The binder covers a mostly helical surface of TmcE, from Actinomycetes, where exposed leucine, valine and isoleucine side chains lie among acidic residues and lysines. It is a nanobody (VHH), whose three binding loops are CDR1, CDR2 and CDR3.

Target sequence: MFETLKEVLVDKLEADPEEITPEATVEDAGLDSLSIVELSIILEKDHAIAITDDELLAAPTIGDMARLMEERNAAL

Starting nanobody: QVQLQESGGGLVQAGGSLRLSCAASGSFSHVLETDWDRQAPGKQRELVATIYRKGSTEYADSVKGRFTISRDNAKNTVYLQMNSLKPEDTAVYYCNALILMEDGSRVDYWGQGTQVTVSS

Structure prediction before any mutation:
């Protein structure tokens, strides 16, 4: 899921690919709170992964977001 | 309320160009995403191009290199520049905008569609 998340962040949300690591924060990647709202919508709409923006913001790192995606995708 | 107004469609010869416009008006916080879709008779609606709030763009393979989506934030208007048009591009073109309302809700709006006809 991390590579899927990275592609969305880079291709759709203007994140710098050099800043996307499992240890990076949202701020490290140059993403704002609206970007997290957009991410939540894209994950549900394009990837059928239901995660709210509040849940994504609660994750400390991008790696943690990817783990949440794996958990929600597996729960299907 | 938000309204999307499409314009710029019409009849054009193969190899020609058209520029479609989609103007958003009303009360809203942000336009998060704008898509152009098209539907030809007897076919499913397909995504043609997307522009995201921060300016990233995506295109269907069938239109890459020929179509360009762009935005004028001062006018709340998204454009689709269509070059090197082919008869296969003939369709009704729809704009769709995902909008963040001032109350925090996220609502999809659709235009009524504009016909593009490319003659050979």
């Amino acid at each position: 899921m991390f590579e899927t998340l990275k592609e969305v962040l880079v291709d759709k949300l203007e994140a710098d690919p050099e800043e996307i690591t499992p240890e990076a924060t949202v701020e490290d990647a140059g993403l704002d709170s609206l970007s997290i709202v957009e991410l939540s919508i894209i994950l549900e709409k394009d990837h059928a992964i239901a995660i709210t923006d509040d849940e994504l913001l609660a994750a400390p790192t991008i790696g943690d977001m990817a783990r949440l995606m794996e958990e929600r995708n597996a729960a299907l | 309320q938000v309204q999307l107004q499409e314009s710029g469609g019409g009849l054009v010869q193969a190899g020609g160009s058209l520029r479609l416009s989609c103007a958003a008006s009303g009360s809203f916080s942000h336009v998060l995403e704008t898509d152009w879709d098209r539907q030809a008779p007897g076919k499913q609606r397909e995504l043609v191009a997307t522009i995201y709030r921060k300016g990233s763009t995506e295109y269907a393979d069938s239109v890459k290199g020929r179509f360009t989506i762009s935005r004028d934030n001062a006018k709340n208007t998204v454009y689709l520049q269509m070059n090197s048009l082919k008869p296969e591009d003939t369709a009704v073109y729809y704009c769709n905008a995902l909008i963040l309302m001032e109350d925090g809700s996220r609502v999809d709006y659709w235009g009524q569609g504009t016909q593009v006809t490319v003659s050979s």

Every structure and outcome here is a computed prediction, with no laboratory measurement behind it. Residues are numbered sequentially along each chain, not by an antibody scheme. Replacements are always in the binder, and each design is built on and compared with the reference, the best design so far.

## Design 1: L32V

Binder L32, in CDR1, rests against target E38. What does L32V do?

Result: It ranks worse and is dropped. The binder has no reliable modelled pose, perhaps because the shorter, β-branched valine cannot reach the helix as leucine does.

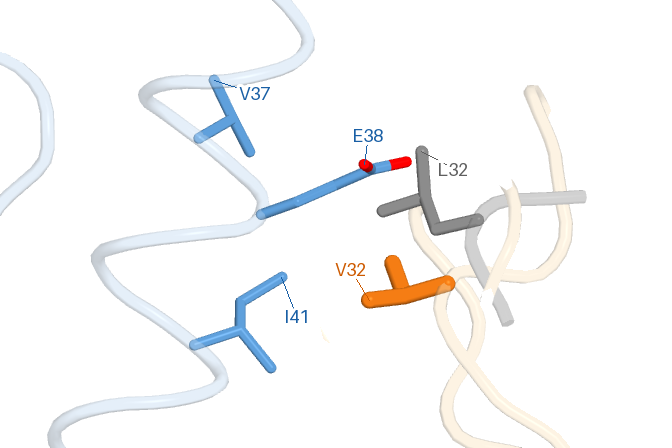
L32V beside target V37, E38 and I41, with the old side chain gray, the new one orange and target residues blue. In every panel, a dashed line is a polar contact in that particular model; the text follows the consensus of the predictions, so the two can differ.

## Design 2: L98Y

In CDR3, L98 lies against target I41. How does L98Y fare?

Result: Predicted affinity is higher, and this becomes the reference. Tyrosine keeps the contact with I41 and also reaches target K45. Its broad ring probably covers both the isoleucine and the lysine's hydrocarbon stem.

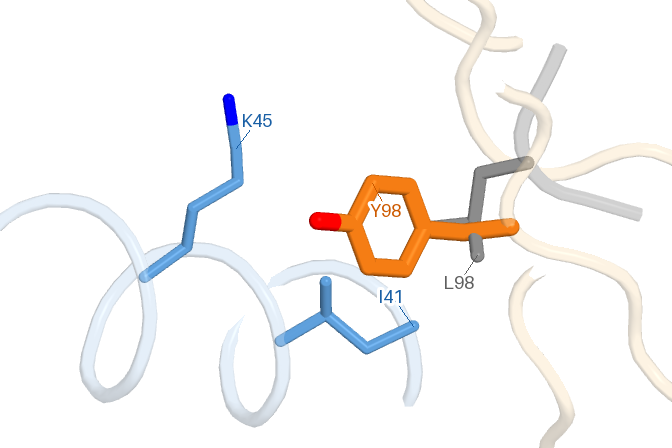
L98Y with target I41 and K45.

## Design 3: Y52K

The binder's Y52, in CDR2, touches target K12 and I42. What happens with Y52K?

Result: The design ranks far worse and yields no dependable pose. Losing the ring likely removes packing, and a positive charge beside target K12 may add repulsion.

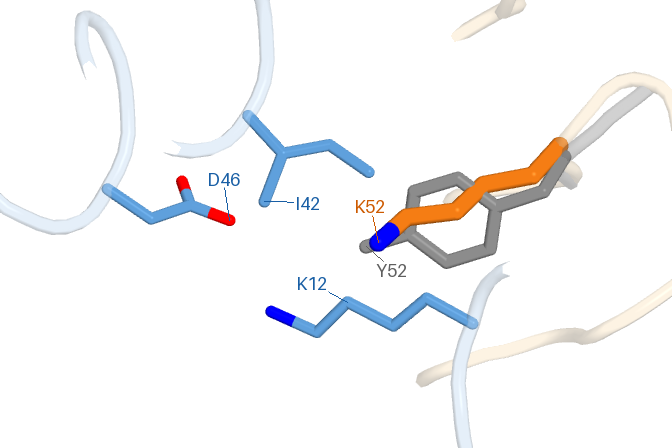
Y52K, laid onto the reference pose, with target K12, I42 and D46.

## Design 4: Y52V

How does Y52V, a small nonpolar replacement, fare against the same target K12 and I42?

Result: Predicted affinity is again far lower, with the binder's placement uncertain. Valine is uncharged, so the likelier shared cause is loss of the ring spanning those two residues.

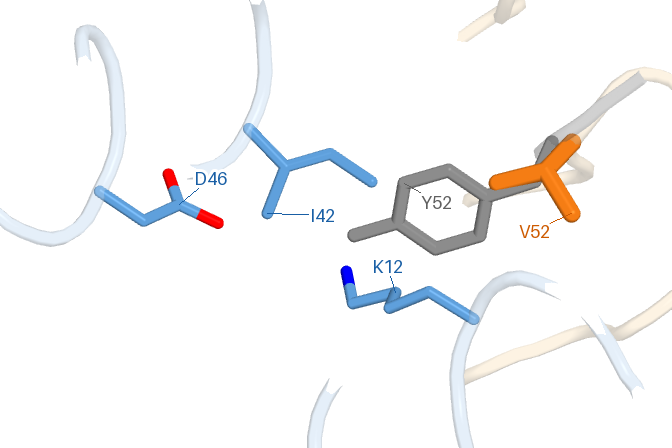
Y52V near target K12, I42 and D46.

## Design 5: L32N/Y52W

In the reference, binder L32 meets target E38 and I41, while Y52 meets K12 and I42. What comes of L32N/Y52W?

Result: The pair ranks far worse, and no pose can be trusted. A polar asparagine may suit I41 poorly, or tryptophan may be too bulky, but the effects cannot be separated.

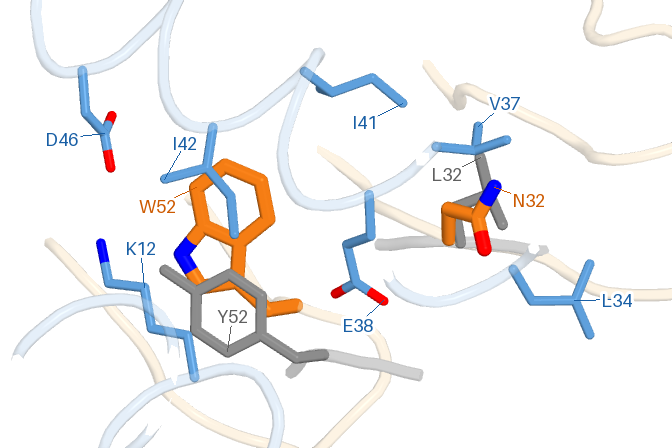
L32N/Y52W with target residues including K12, E38, I41 and I42.

## Design 6: L32D/Y52N/R53T/K54R

Binder R53 forms salt bridges with target D32 and E38, hydrogen-bonds to S35 and touches L34. Its neighbor K54 lies against target E14, and binder L32 and Y52 sit as before. What does L32D/Y52N/R53T/K54R do?

Result: Predicted affinity is far lower, without a credible pose. Threonine cannot form arginine's salt bridges, and the new aspartate may repel target E38, though no single replacement can be blamed.

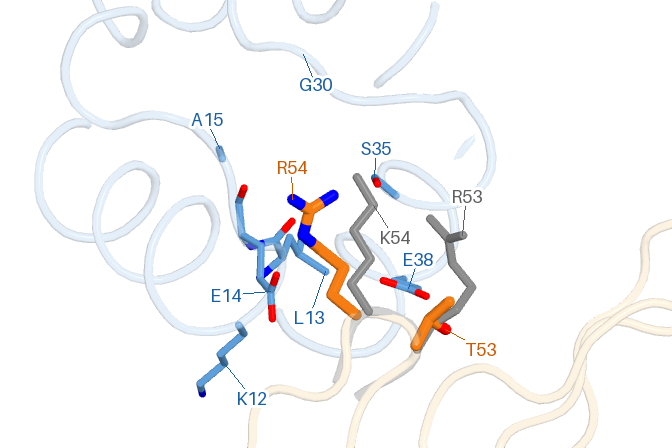
R53T and K54R, laid onto the reference pose, with target residues including E14, G30, S35 and E38.

## Design 7: E33I/R106K

In CDR1, E33 makes a salt bridge with target K45. In CDR3, R106 touches target V37 and I41 and hydrogen-bonds to S40. How does E33I/R106K compare?

Result: It ranks far better and is the new reference. Binder I33 nestles against target E38, I41 and I42, while K106 stays on V37 and I41 and pairs with target D53. Binder R53 and K54 gain hydrogen bonds to target E38 and G30, and binder E58 loses a salt bridge with K12. Covering the target's isoleucines plausibly outweighs the lost charge pairs, but neither replacement is tested alone.

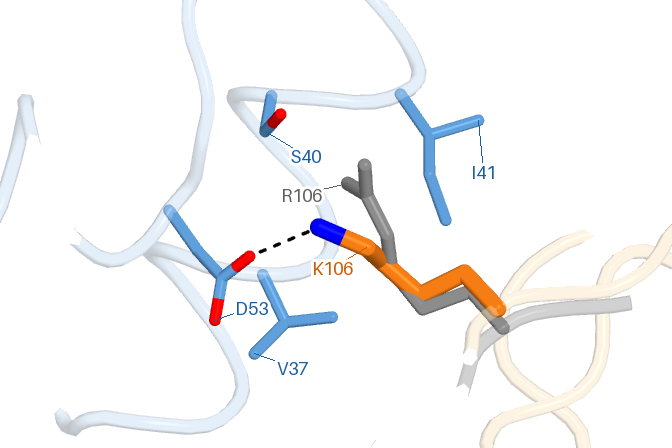
R106K with target V37, S40, I41 and D53.

## Design 8: Y52W/R53I/S56Q/Y98R

Binder S56, in CDR2, touches target K12 and hydrogen-bonds to E14 and the D11 backbone. Binder Y52, R53 and Y98 lie on target K12/I42, D32/E38 and I41/K45, respectively. What follows from Y52W/R53I/S56Q/Y98R?

Result: This design ranks far worse, with no convincing pose. Lost salt bridges at position 53, or an arginine beside target K45, could each contribute.

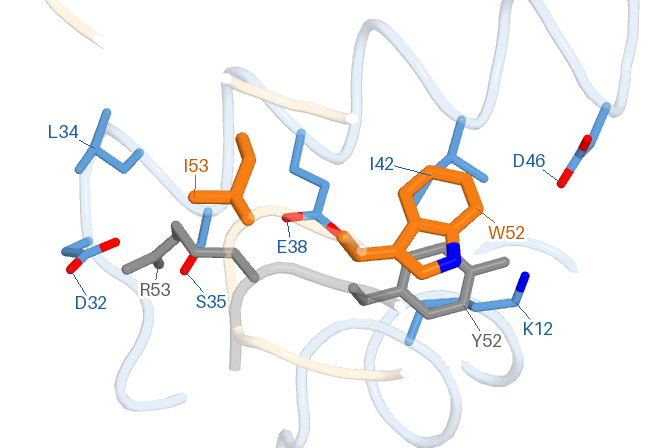
R53I and Y52W with target residues including K12, D32, E38 and I42.

## Design 9: S56A

What does S56A do alone, removing the hydroxyl that hydrogen-bonds to target D11 and E14?

Result: Predicted affinity is about the same, so the reference stands. Alanine still touches target K12 and keeps a backbone hydrogen bond to E14, while binder K106 gains one to target S40. The hydroxyl seems dispensable, perhaps because water serves its partners equally well.

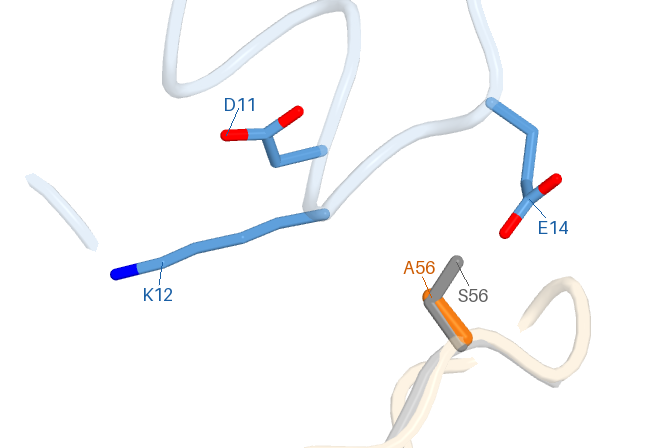
S56A beside target D11, K12 and E14.

## Design 10: G55N/S56Y

Binder G55 only grazes target E14, next to S56 and its bonds to D11 and E14. How does G55N/S56Y fare?

Result: It ranks worse. N55 finds no lasting partner, and Y56 lies on target D11 and K12 without the hydrogen bonds. Binder K54 loses its bond to target G30, although Y52 gains one to D46. Larger side chains may reshape this CDR2 turn.

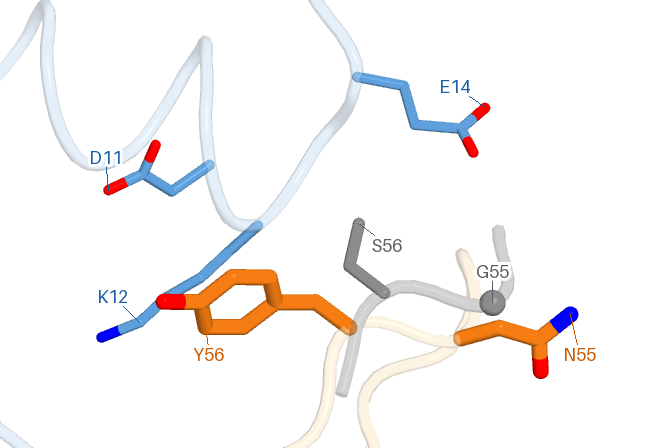
G55N/S56Y near target D11, K12 and E14.

## Design 11: L100S

In CDR3, L100 lightly brushes target L34 and V37. What is the effect of L100S?

Result: Predicted affinity is lower, and serine makes no consistent contact with the target. So faint an original contact explains little; leucine may shield this nonpolar edge or support the loop.

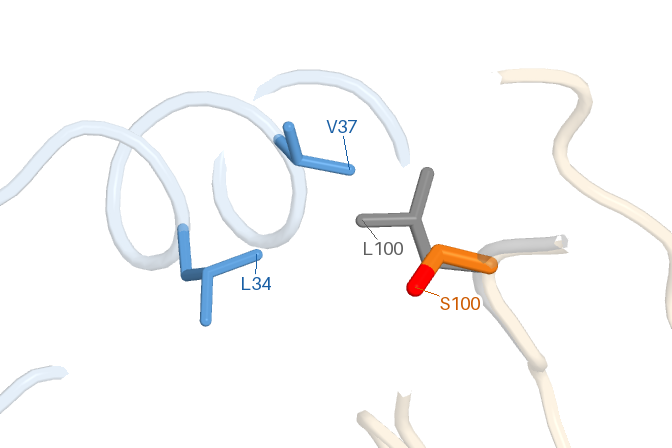
L100S with target L34 and V37.

## Design 12: K54S/S56T

Binder K54 touches target E14 and hydrogen-bonds to the G30 backbone, while S56 engages D11, K12 and E14. What does K54S/S56T bring?

Result: The pair ranks worse. S54 still touches target E14 but bonds to the K12 backbone instead, and T56 retains only a hydrogen bond to E14. Lysine's reach and charge may be missed, or branched threonine may fit poorly.

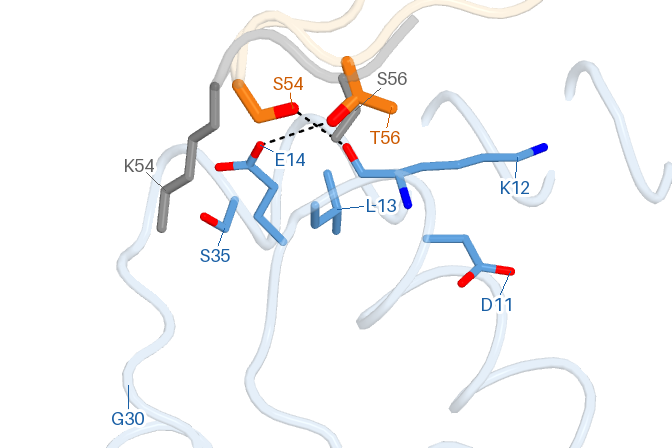
K54S/S56T with target residues including D11, K12, E14 and G30.

## Design 13: Y98L

Binder Y98 covers target I41 and K45. With I33 now present, what happens when Y98L restores the original leucine?

Result: Predicted affinity is far lower. Leucine touches only I41, and binder I33 loses its contacts with target E38, I41 and I42. The tyrosine appears to help hold I33 against the helix.

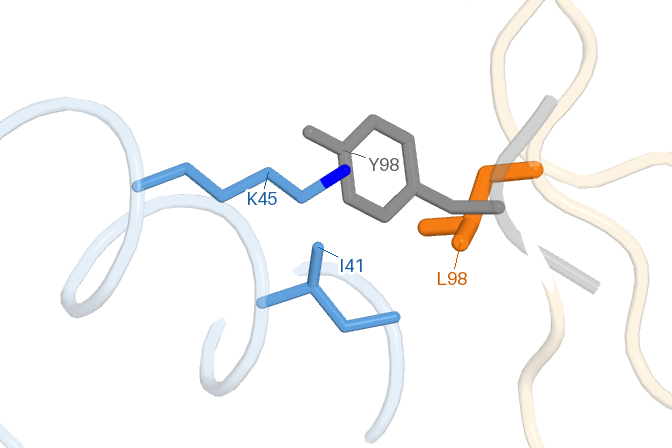
Y98L with target I41 and K45.

## Design 14: H30F/L32Y/Y52M/R53K

In CDR1, H30 touches target L34, and L32 now just skims V37, E38 and I41. Binder Y52 and R53 still meet target K12/I42 and D32/E38. How does H30F/L32Y/Y52M/R53K compare?

Result: It ranks far worse and has no reliable pose. Lysine keeps arginine's charge but offers fewer hydrogen bonds, though loss of the Y52 ring could be enough by itself.

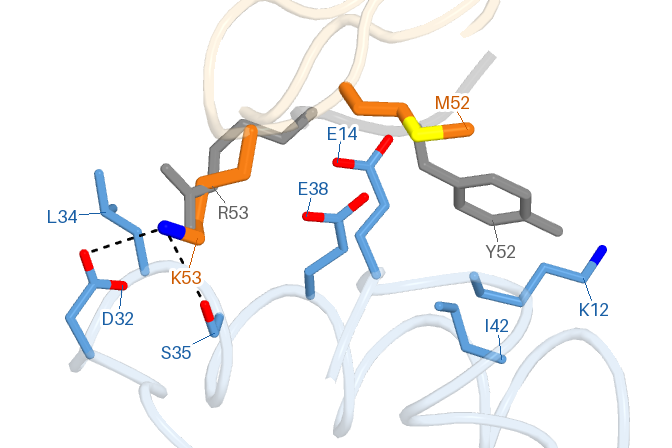
R53K and Y52M with target residues including K12, D32, E38 and I42.

## Design 15: K106N

Binder K106 lies on target V37 and I41 and forms a salt bridge with D53. What does K106N change?

Result: The ranking is essentially unchanged, and the lysine stays. Asparagine keeps both packing contacts without the salt bridge, which suggests that this charge pair adds little.

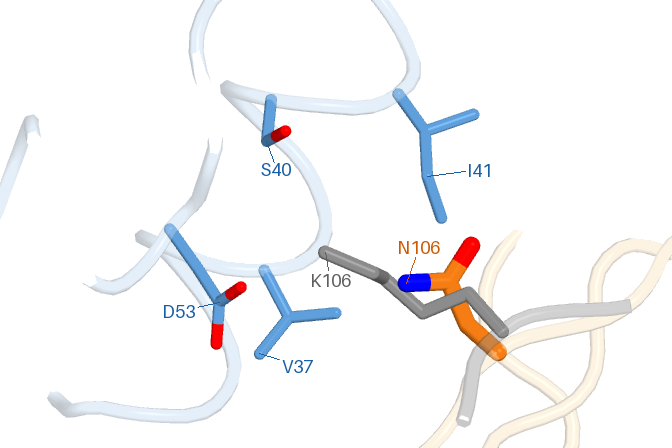
K106N beside target V37, S40, I41 and D53.

## Design 16: L32K/R53L

Binder L32 sits lightly on target V37, E38 and I41, and R53 bridges target D32 and E38. What about L32K/R53L?

Result: Predicted affinity is far lower, and the pose is uncertain. Leucine cannot pair with the two carboxylates, and the new lysine apparently does not compensate; it may do harm of its own.

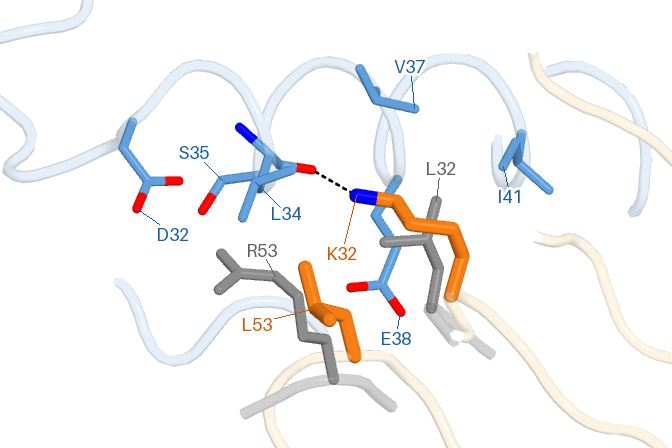
L32K/R53L with target residues including D32, S35, E38 and I41.

## Design 17: V31I/D35E/S56A/D108S

Binder V31 (CDR1) and D108 (CDR3) have no stable target contacts. Binder D35 (CDR1) pairs with target K45, and S56 bonds to D11 and E14. How does V31I/D35E/S56A/D108S fare?

Result: It ranks better and becomes the reference. I31 and S108 remain out of steady contact, and A56 behaves as before. E35 keeps the salt bridge, though close to the like charge of target D46. Binder I33 now reaches target K45, E58 pairs with K12, and K106 bonds to S40. Since S56A alone is neutral, the gain probably involves the other replacements, but the contacts do not show which.

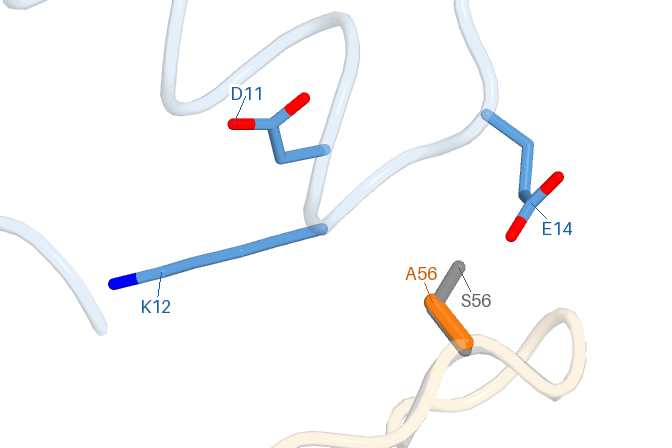
S56A with target D11, K12 and E14.

## What this target wants

The best design overall is Design 17, which ranks far better than the start and has a confidently predicted interface. It carries V31I/E33I/D35E/S56A/L98Y/R106K/D108S.

Final nanobody: QVQLQESGGGLVQAGGSLRLSCAASGSFSHILITEWDRQAPGKQRELVATIYRKGATEYADSVKGRFTISRDNAKNTVYLQMNSLKPEDTAVYYCNAYILMEDGSKVSYWGQGTQVTVSS

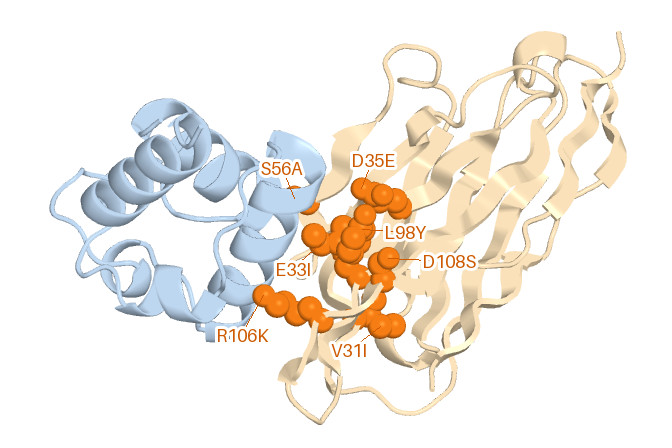
The final complex, with the target pale blue, the binder pale orange and side chains that differ from the start as orange spheres.

The predictions favor nonpolar cover over target I41, I42 and the stem of K45. Tyrosine at binder position 98 has the clearest support, apparently working with isoleucine at 33, while an acidic residue at 35 pairs with K45.

In CDR2, they favor tyrosine at 52, spanning target K12 and I42, and arginine at 53, engaging target D32, S35 and E38. Every design that changes either ranks far worse, although R53 is never replaced alone.

Binder position 56 accepts serine or alanine, and 106 accepts lysine or asparagine, so some polar contacts appear optional. The predictions argue against shortening the binder's leucines at 32 and 100 and, less certainly, against giving up K54 or crowding the turn at 55 and 56.